# Shaping a minibinder against an archaeal DUF5615 protein

A lone tyrosine, the only one in the target sequence, sits on a helix at a site that also takes in nearby strands and loops. The target is a DUF5615 domain-containing protein from Archaea.

Target sequence: MEERFLLDENVPVSIIEFLRRKGFQARRVTEAAGRGVSNGHVVDLAARSGEVILTLDSDFLIPRFNQTTKVIVVDVHPRTPPVVTQLLERYLEDCLSLLKTTKVVRVTKTGPILAENQ

The binder has 66 residues and meets this site with an N-terminal loop and two helices.

Starting design: QRPPGAATAEEVREQIRLYRAKFERKMRSGALRSPEERRAYTRLYRRVRAIHLRHLERVEAAERAQ

Predicted structure:
């Protein structure tokens, strides 16, 4: 089965449609739990459902937010829908491949990189 | 013309260089105590490096073609 994504509140809404066109299931945290949900709550939701978290929030690089679920942190500027979409078009499959053996991938304009403990 | 979020070839080369230096520091640091840990980290590094190298080729080709 294709991976399923839980999109953090800060991810552009159009990314849901992008992911669905690529054959993935995706939902937003705001649809599942409302606005202003803490990072810990997002982790709990994703862990219960087996979803991969997609977020622009680098706080998910902190180890307590990536022990029980997998996370892709998108680190680009500007954080507009076209830029985020272009990045994911190029690297999403590579990020998912790396997540088979690690919990956290940070992706930038130069490509995915592995997160380290802080 | 380059989109706002796009990397230059030089930026990708610098990322590759910095990432190799990071890998070598980790391997020498003693943080990976077992042969299994060292091998797993090396495999993961090689996968990331392969991705960066493929991206570099694409960016270099795009810069030549304009």
């Amino acid at each position: 089965m294709e991976e399923r994504f839980l999109l953090d509140e800060n991810v552009p809404v159009s990314i849901i449609e992008f992911l669905r066109r690529k054959g993935f299931q995706a939902r937003r945290v705001t649809e599942a739990a409302g606005r202003g949900v803490s990072n810990g709550h997002v982790v709990d939701l994703a862990a219960r459902s087996g979803e991969v978290i997609l977020t622009l929030d680098s706080d998910f690089l902190i180890p307590r937010f990536n022990q029980t679920t997998k996370v892709i942190v998108v680190d680009v500027h500007p954080r507009t829908p076209p830029v985020v979409t272009q990045l994911l078009e190029r690297y999403l499959e590579d990020c998912l491949s790396l997540l088979k053996t690690t919990k956290v991938v940070r992706v930038t304009k130069t490509g995915p990189i592995l997160a380290e403990n802080q | 013309q380059r989109p706002p979020g796009a990397a230059t070839a030089e930026e990708v080369r610098e990322q590759i260089r910095l990432y190799r230096a990071k890998f070598e520091r980790k391997m020498r640091s003693g943080a990976l105590r077992s042969p299994e840990e060292r091998r797993a980290y090396t495999r993961l590094y090689r996968r990331v490096r392969a991705i960066h190298l493929r991206h570099l080729e694409r960016v270099e080709a795009a810069e030549r073609a304009q």

Every structure and every effect on binding described here is predicted by computation, not measured. Each variant is made from the template, the best design so far. Residues numbered up to 66 are the binder's, and all higher numbers refer to the target.

## Variant 1

Helix 2 receives H to W at position 55 and R to V at position 58. H55 rests against target R90, Y91 and T110 and hydrogen bonds to Y91, while R58 lies near the like-charged R90. Predicted binding is greatly reduced, and no reliable complex emerges. Tryptophan may be too bulky here, although either mutation could be responsible.

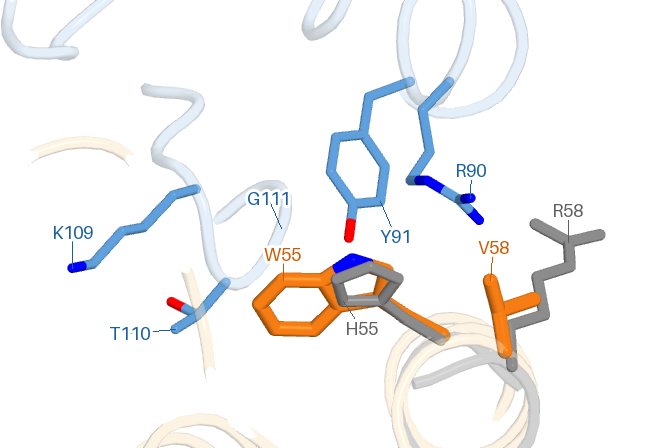
H to W at position 55, overlaid on the template's pose, with the old side chain gray, the new one orange and target R90, Y91 and T110 among the blue residues. The close-ups each come from a single predicted structure, whose polar contacts are dashed; the discussion ignores those that don't recur across predictions.

## Variant 2

The mutations are P to A at position 4 and R to L at position 47. P4, in the loop, touches target P78. R47, in helix 2, hydrogen bonds to S97 and T101 and lies against L98. Predicted binding is essentially unchanged, so the template stays. A4 grazes V83 and Q86, L47 keeps the L98 contact, and binder L44 reaches T102. The arginine's hydrogen bonds appear dispensable.

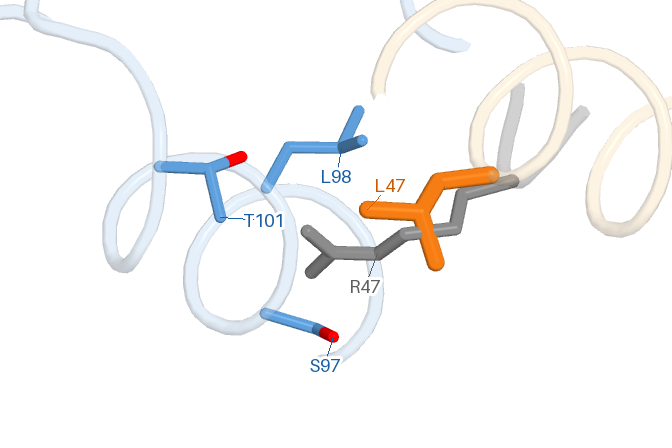
R to L at position 47, beside target S97, L98 and T101.

## Variant 3

The same residues, facing target P78 and the helix around L98, now change from P to I at position 4 and from R to F at position 47. This variant is expected to be a much weaker binder. It cannot be placed with confidence. A rigid ring may fit poorly beside L98, but the loop mutation is not ruled out.

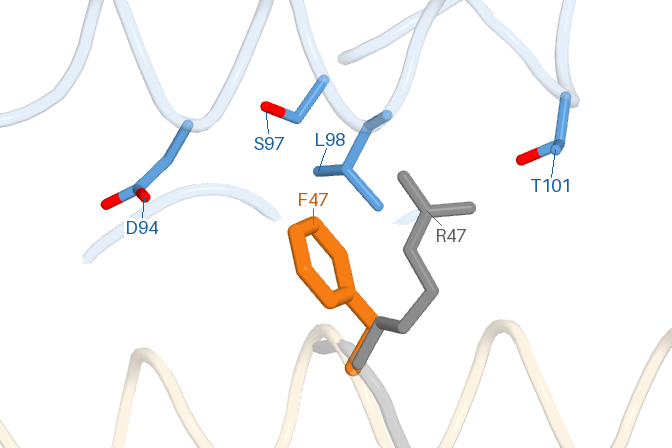
R to F at position 47, with target D94, S97, L98 and T101.

## Variant 4

A to G at position 6 is paired with L to N at position 44. A6, in the loop, only brushes target K109, whereas L44 in helix 2 sits against L114. Predicted binding is sharply reduced, with no dependable pose. Asparagine probably suits a leucine neighbour poorly, and glycine may also loosen the loop.

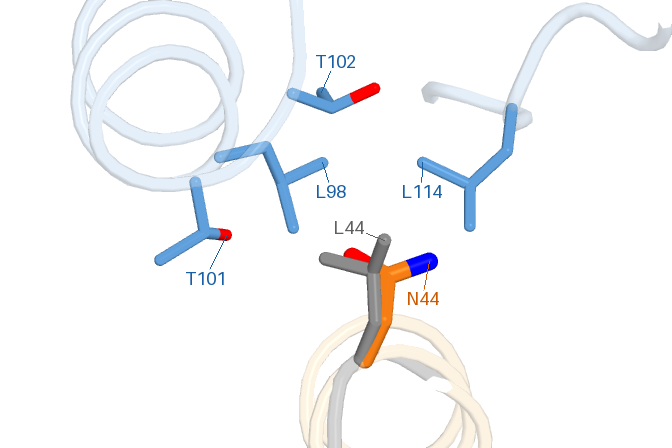
L to N at position 44, overlaid on the template's pose near target L98, T102 and L114.

## Variant 5

Here the mutations are L to T at position 44, next to target L114, and R to H at position 54, whose arginine forms a salt bridge from helix 2 to D94. Predicted binding is reduced. T44 still touches L114 and binder Q15 gains I113, but H54 has no lasting partner. The cost could lie in the lost bridge, the smaller nonpolar surface, or both.

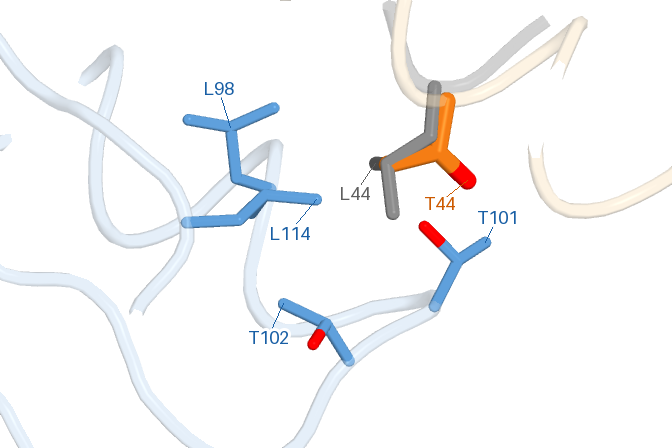
L to T at position 44, with target L98, T102 and L114.

## Variant 6

This variant carries Q to R at position 15 and A to R at position 40. Q15, in helix 1, touches target T110, while A40 in helix 2 makes no persistent contact. Predicted binding is improved, and both mutations enter the template. R15 hydrogen bonds to T110 and lies against T110 and I113, and R40 bonds to the backbone of T101. Arginine's reach may help at either position.

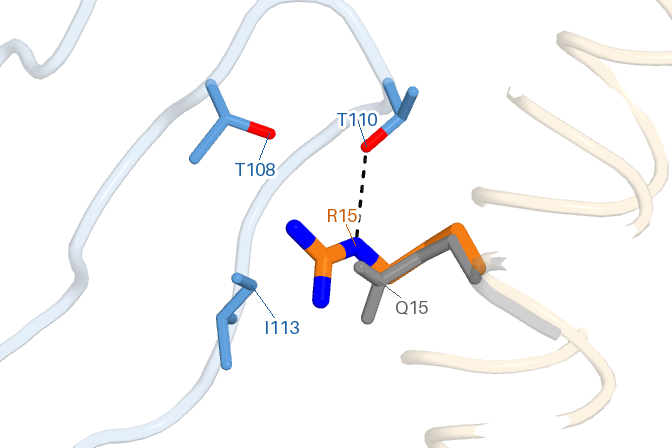
Q to R at position 15, with target T108, T110 and I113.

## Variant 7

E to Q at position 11 accompanies R to K at position 40. E11, in helix 1, forms a salt bridge with target K109, and R40 bonds to the T101 backbone. The result is expected to be a far weaker binder, and its placement is uncertain. Lysine may fail to reproduce arginine's hydrogen bond, but the two effects cannot be separated.

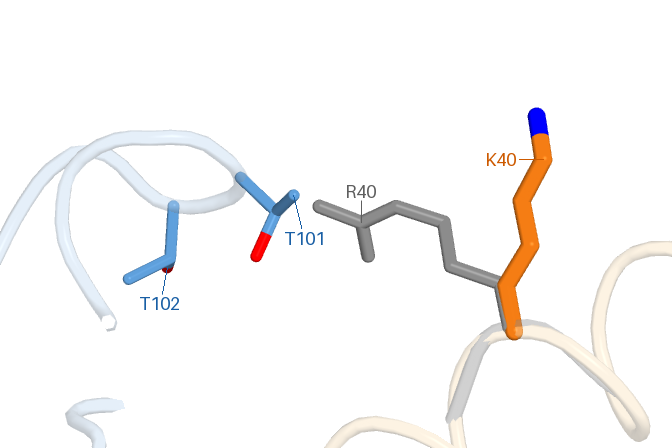
R to K at position 40, overlaid on the template's pose beside target T101 and T102.

## Variant 8

R to Q at position 15 restores the original residue where arginine meets target T110 and I113, and L to M at position 44 alters the neighbour of L114. Predicted binding is greatly reduced. M44 touches T101, T102 and L114, but Q15 merely rests on T110. Binder K22 and R40 lose their bonds to the backbone of L114 and T101, respectively. These losses plausibly outweigh methionine's wider contact.

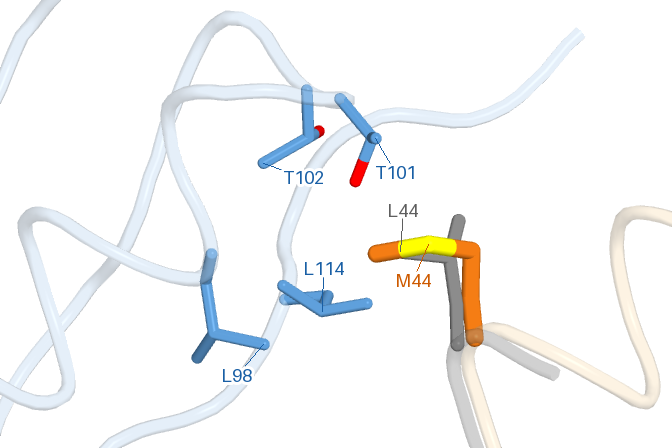
L to M at position 44, with target T101, T102 and L114.

## Variant 9

The mutations are A to W at position 7, where the loop meets target K109 and T110, and H to D at position 55, beside R90, Y91 and T110. Predicted binding is severely reduced, and no trustworthy pose remains. Tryptophan may crowd the loop, while aspartate would put a charge where a ring was packed.

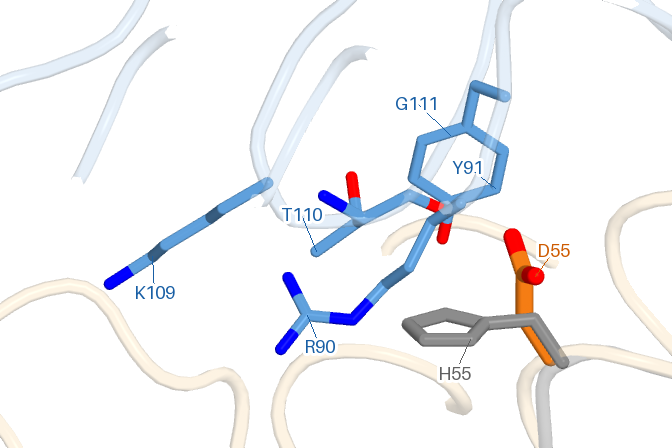
H to D at position 55, overlaid on the template's pose near target R90, Y91 and T110.

## Variant 10

A single mutation, R to W at position 15, replaces the side chain that bonds to target T110 and leans on I113. The variant is expected to be a much weaker binder. Without a reliable complex the cause is uncertain, but a broad, rigid ring probably cannot follow the path of a slender arginine.

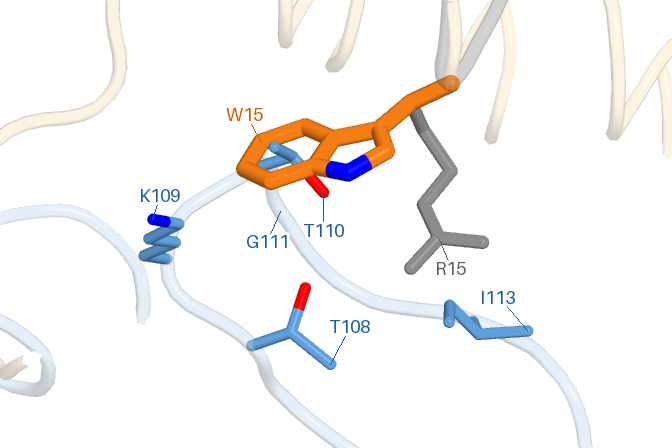
R to W at position 15, overlaid on the template's pose near target T108, T110 and I113.

## Variant 11

R to L at position 47 now appears alone, replacing the arginine that bonds to target S97 and T101 and touches L98. Predicted binding is about unchanged, and the template keeps R47. L47 stays against L98, binder R40 gains a bond to the Q118 backbone, and H55 loses contact with T110. Nonpolar packing seems an adequate substitute for arginine's interactions.

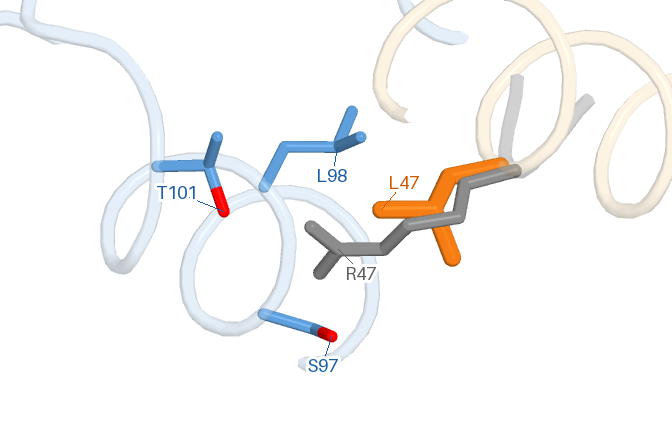
R to L at position 47, with target S97, L98 and T101.

## Variant 12

E to R at position 11 changes the salt-bridge partner of target K109, and L to M at position 44 changes the residue against L114. Predicted binding is strongly reduced, leaving no credible pose. Repulsion between R11 and K109 is a reasonable explanation, though M44, also present in variant 8, may contribute.

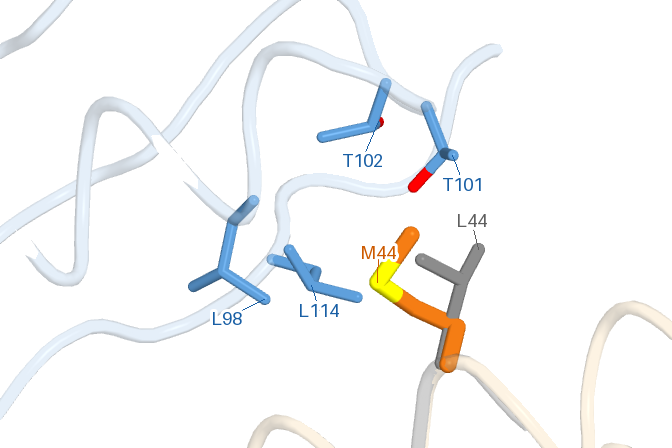
L to M at position 44, overlaid on the template's pose near target T101, T102 and L114.

## Variant 13

R to Q at position 40 comes with H to F at position 55. The old residues hydrogen bond to the target's T101 backbone and Y91, respectively. This is expected to be a far weaker binder. Q40 only skims T101, and F55 packs against R90, Y91 and T110 without a hydrogen bond. One or both of the polar interactions probably matter.

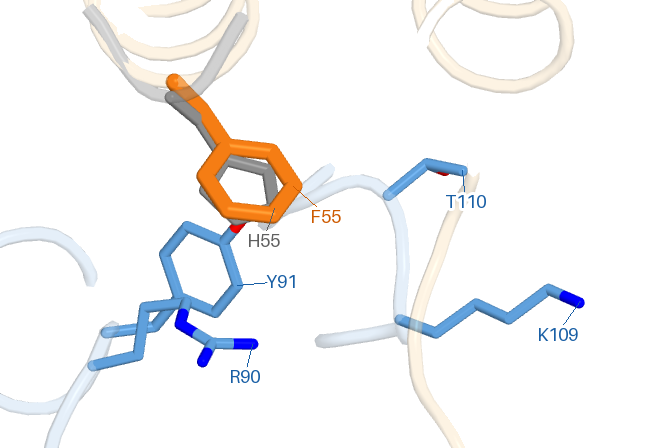
H to F at position 55, with target R90, Y91 and T110.

## Variant 14

The mutation is G to H at position 5, where the loop passes lightly over target V76, H77, P78, V83 and K109. Predicted binding is reduced. H5 settles against V83 and Q86 and hydrogen bonds to Q86, but binder P4 leaves P78. The new side chain may gain its contacts by displacing the loop.

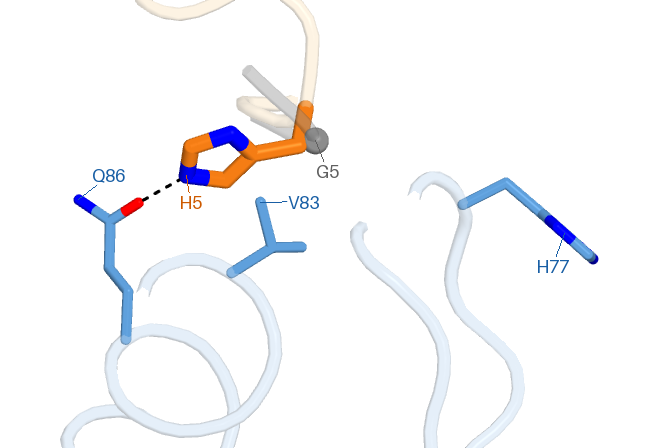
G to H at position 5, with target H77, V83 and Q86.

## Variant 15

Helix 1 receives Y to L at position 19. The tyrosine lies against target I113 and hydrogen bonds to the L114 backbone. Predicted binding is improved, making this the template. L19 keeps the I113 contact, while in helix 2, H52 gains packing with T110 and P112, and H55 bonds to the T110 backbone. The smaller side chain may let the binder sit more snugly.

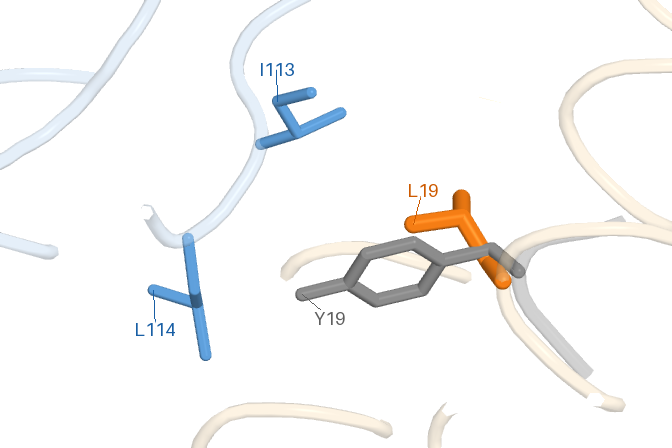
Y to L at position 19, with target I113 and L114.

## Variant 16

R to Q at position 47 replaces an arginine that, in this template, touches target L98 and bonds to T101. The variant is expected to be a weaker binder. Q47 keeps both interactions, so its own contacts do not explain the result. Elsewhere, binder L19 and K22 gain L114 as V48 loses it, and P4 leaves P78, suggesting a shift in seating.

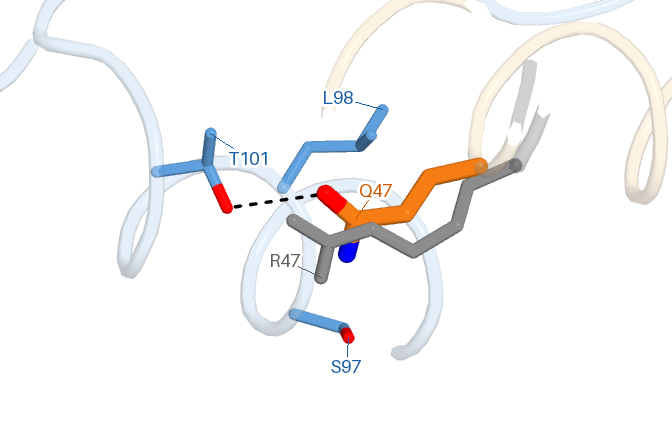
R to Q at position 47, with target S97, L98 and T101.

## Variant 17

A to D at position 7 is combined with R to T at position 40. A7 nestles against target K109 and T110, and R40 bonds to the T101 backbone. Predicted binding is greatly reduced. D7 has no stable contact and T40 scarcely reaches T101. Binder P4, E11 and V12 also lose P78, K109 and T110, respectively. Aspartate may dislodge the N-terminal region, though T40 could share the blame.

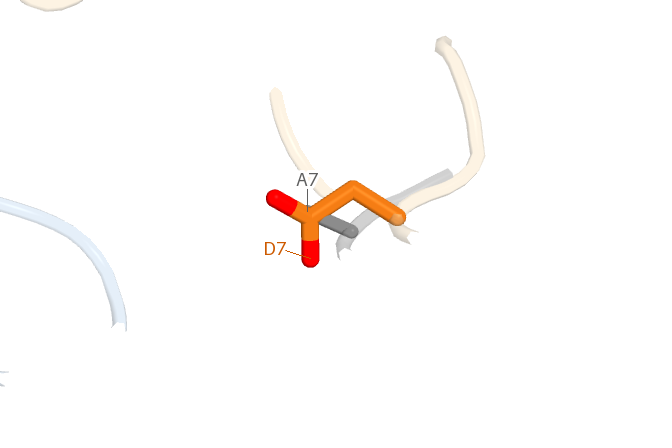
A to D at position 7, with the old binder overlaid on the new pose and no target residue near enough to draw.

## Variant 18

R to E at position 47 reverses the charge of the residue contacting target L98 and T101. The outcome is a large reduction in predicted binding. E47 retains those contacts and binder L19 gains L114, but R15 loses I113 and V48 loses L114. Because glutamate fares worse than glutamine, negative charge is a likely cause, perhaps through repulsion from D94.

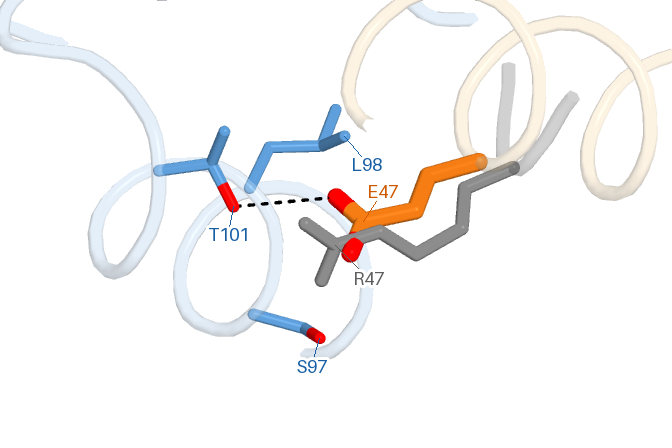
R to E at position 47, with target S97, L98 and T101.

## Variant 19

The mutations are A to T at position 6 and E to Q at position 11. A6 brushes target K109, with which E11 forms a salt bridge. This variant is expected to be a stronger binder and becomes the template. T6 lightly touches Q86 and K109, and Q11 hydrogen bonds to K109. Binder R58 gains packing against R90, while R54 loses its bridge to D94. A neutral partner apparently suffices for K109, which points toward K40 as the difficulty in variant 7. Neither new mutation can be credited alone.

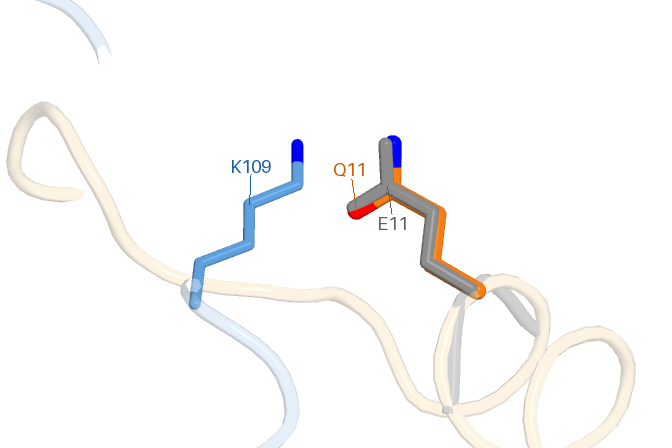
E to Q at position 11, with target K109.

## The best design

Variant 19 is the best overall and is expected to be a much stronger binder than the starting design. It carries A to T at position 6, E to Q at position 11, Q to R at position 15, Y to L at position 19 and A to R at position 40.

Final sequence: QRPPGTATAEQVRERIRLLRAKFERKMRSGALRSPEERRRYTRLYRRVRAIHLRHLERVEAAERAQ

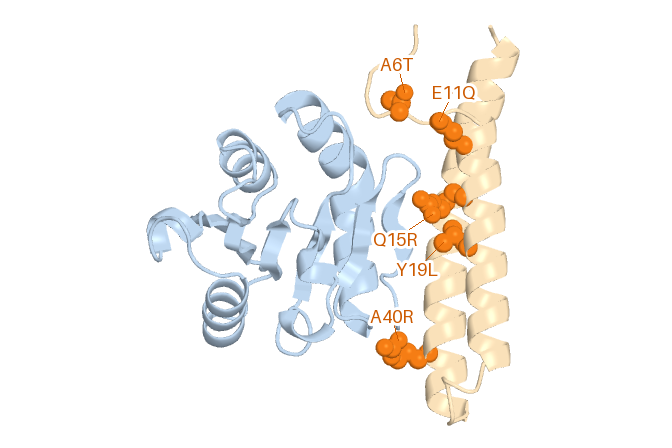
The whole final complex, with the target pale blue, the binder pale orange and side chains that differ from the start as orange spheres.

## What this target wants from a binder

The predictions favor a nonpolar face on helix 2, where L44, V48 and I51 cover target Y91, L98, P112 and L114. Beside it, H52 and H55 combine packing with hydrogen bonds around T110 and Y91. Every replacement of L44 or H55 reduces predicted binding, although each comes with a second mutation. Position 47 accepts arginine or leucine against L98, whereas glutamine and especially glutamate are disfavored.

On helix 1, the predictions favor a long, flexible arginine at position 15 and leucine over tyrosine at position 19, both against target I113. Position 11 can offer K109 either glutamate or glutamine. Arginine also seems worth keeping at position 40, although it is never tested alone and its bond to T101 is not a steady feature of the final complex.

In the loop, the favored designs keep G5 and A7 small and P4 against target P78. The predictions argue against histidine at position 5 and tryptophan at 15. Less certainly, because the mutations are paired, they also argue against bulk or negative charge at 7, positive charge at 11 and an aromatic ring at 47.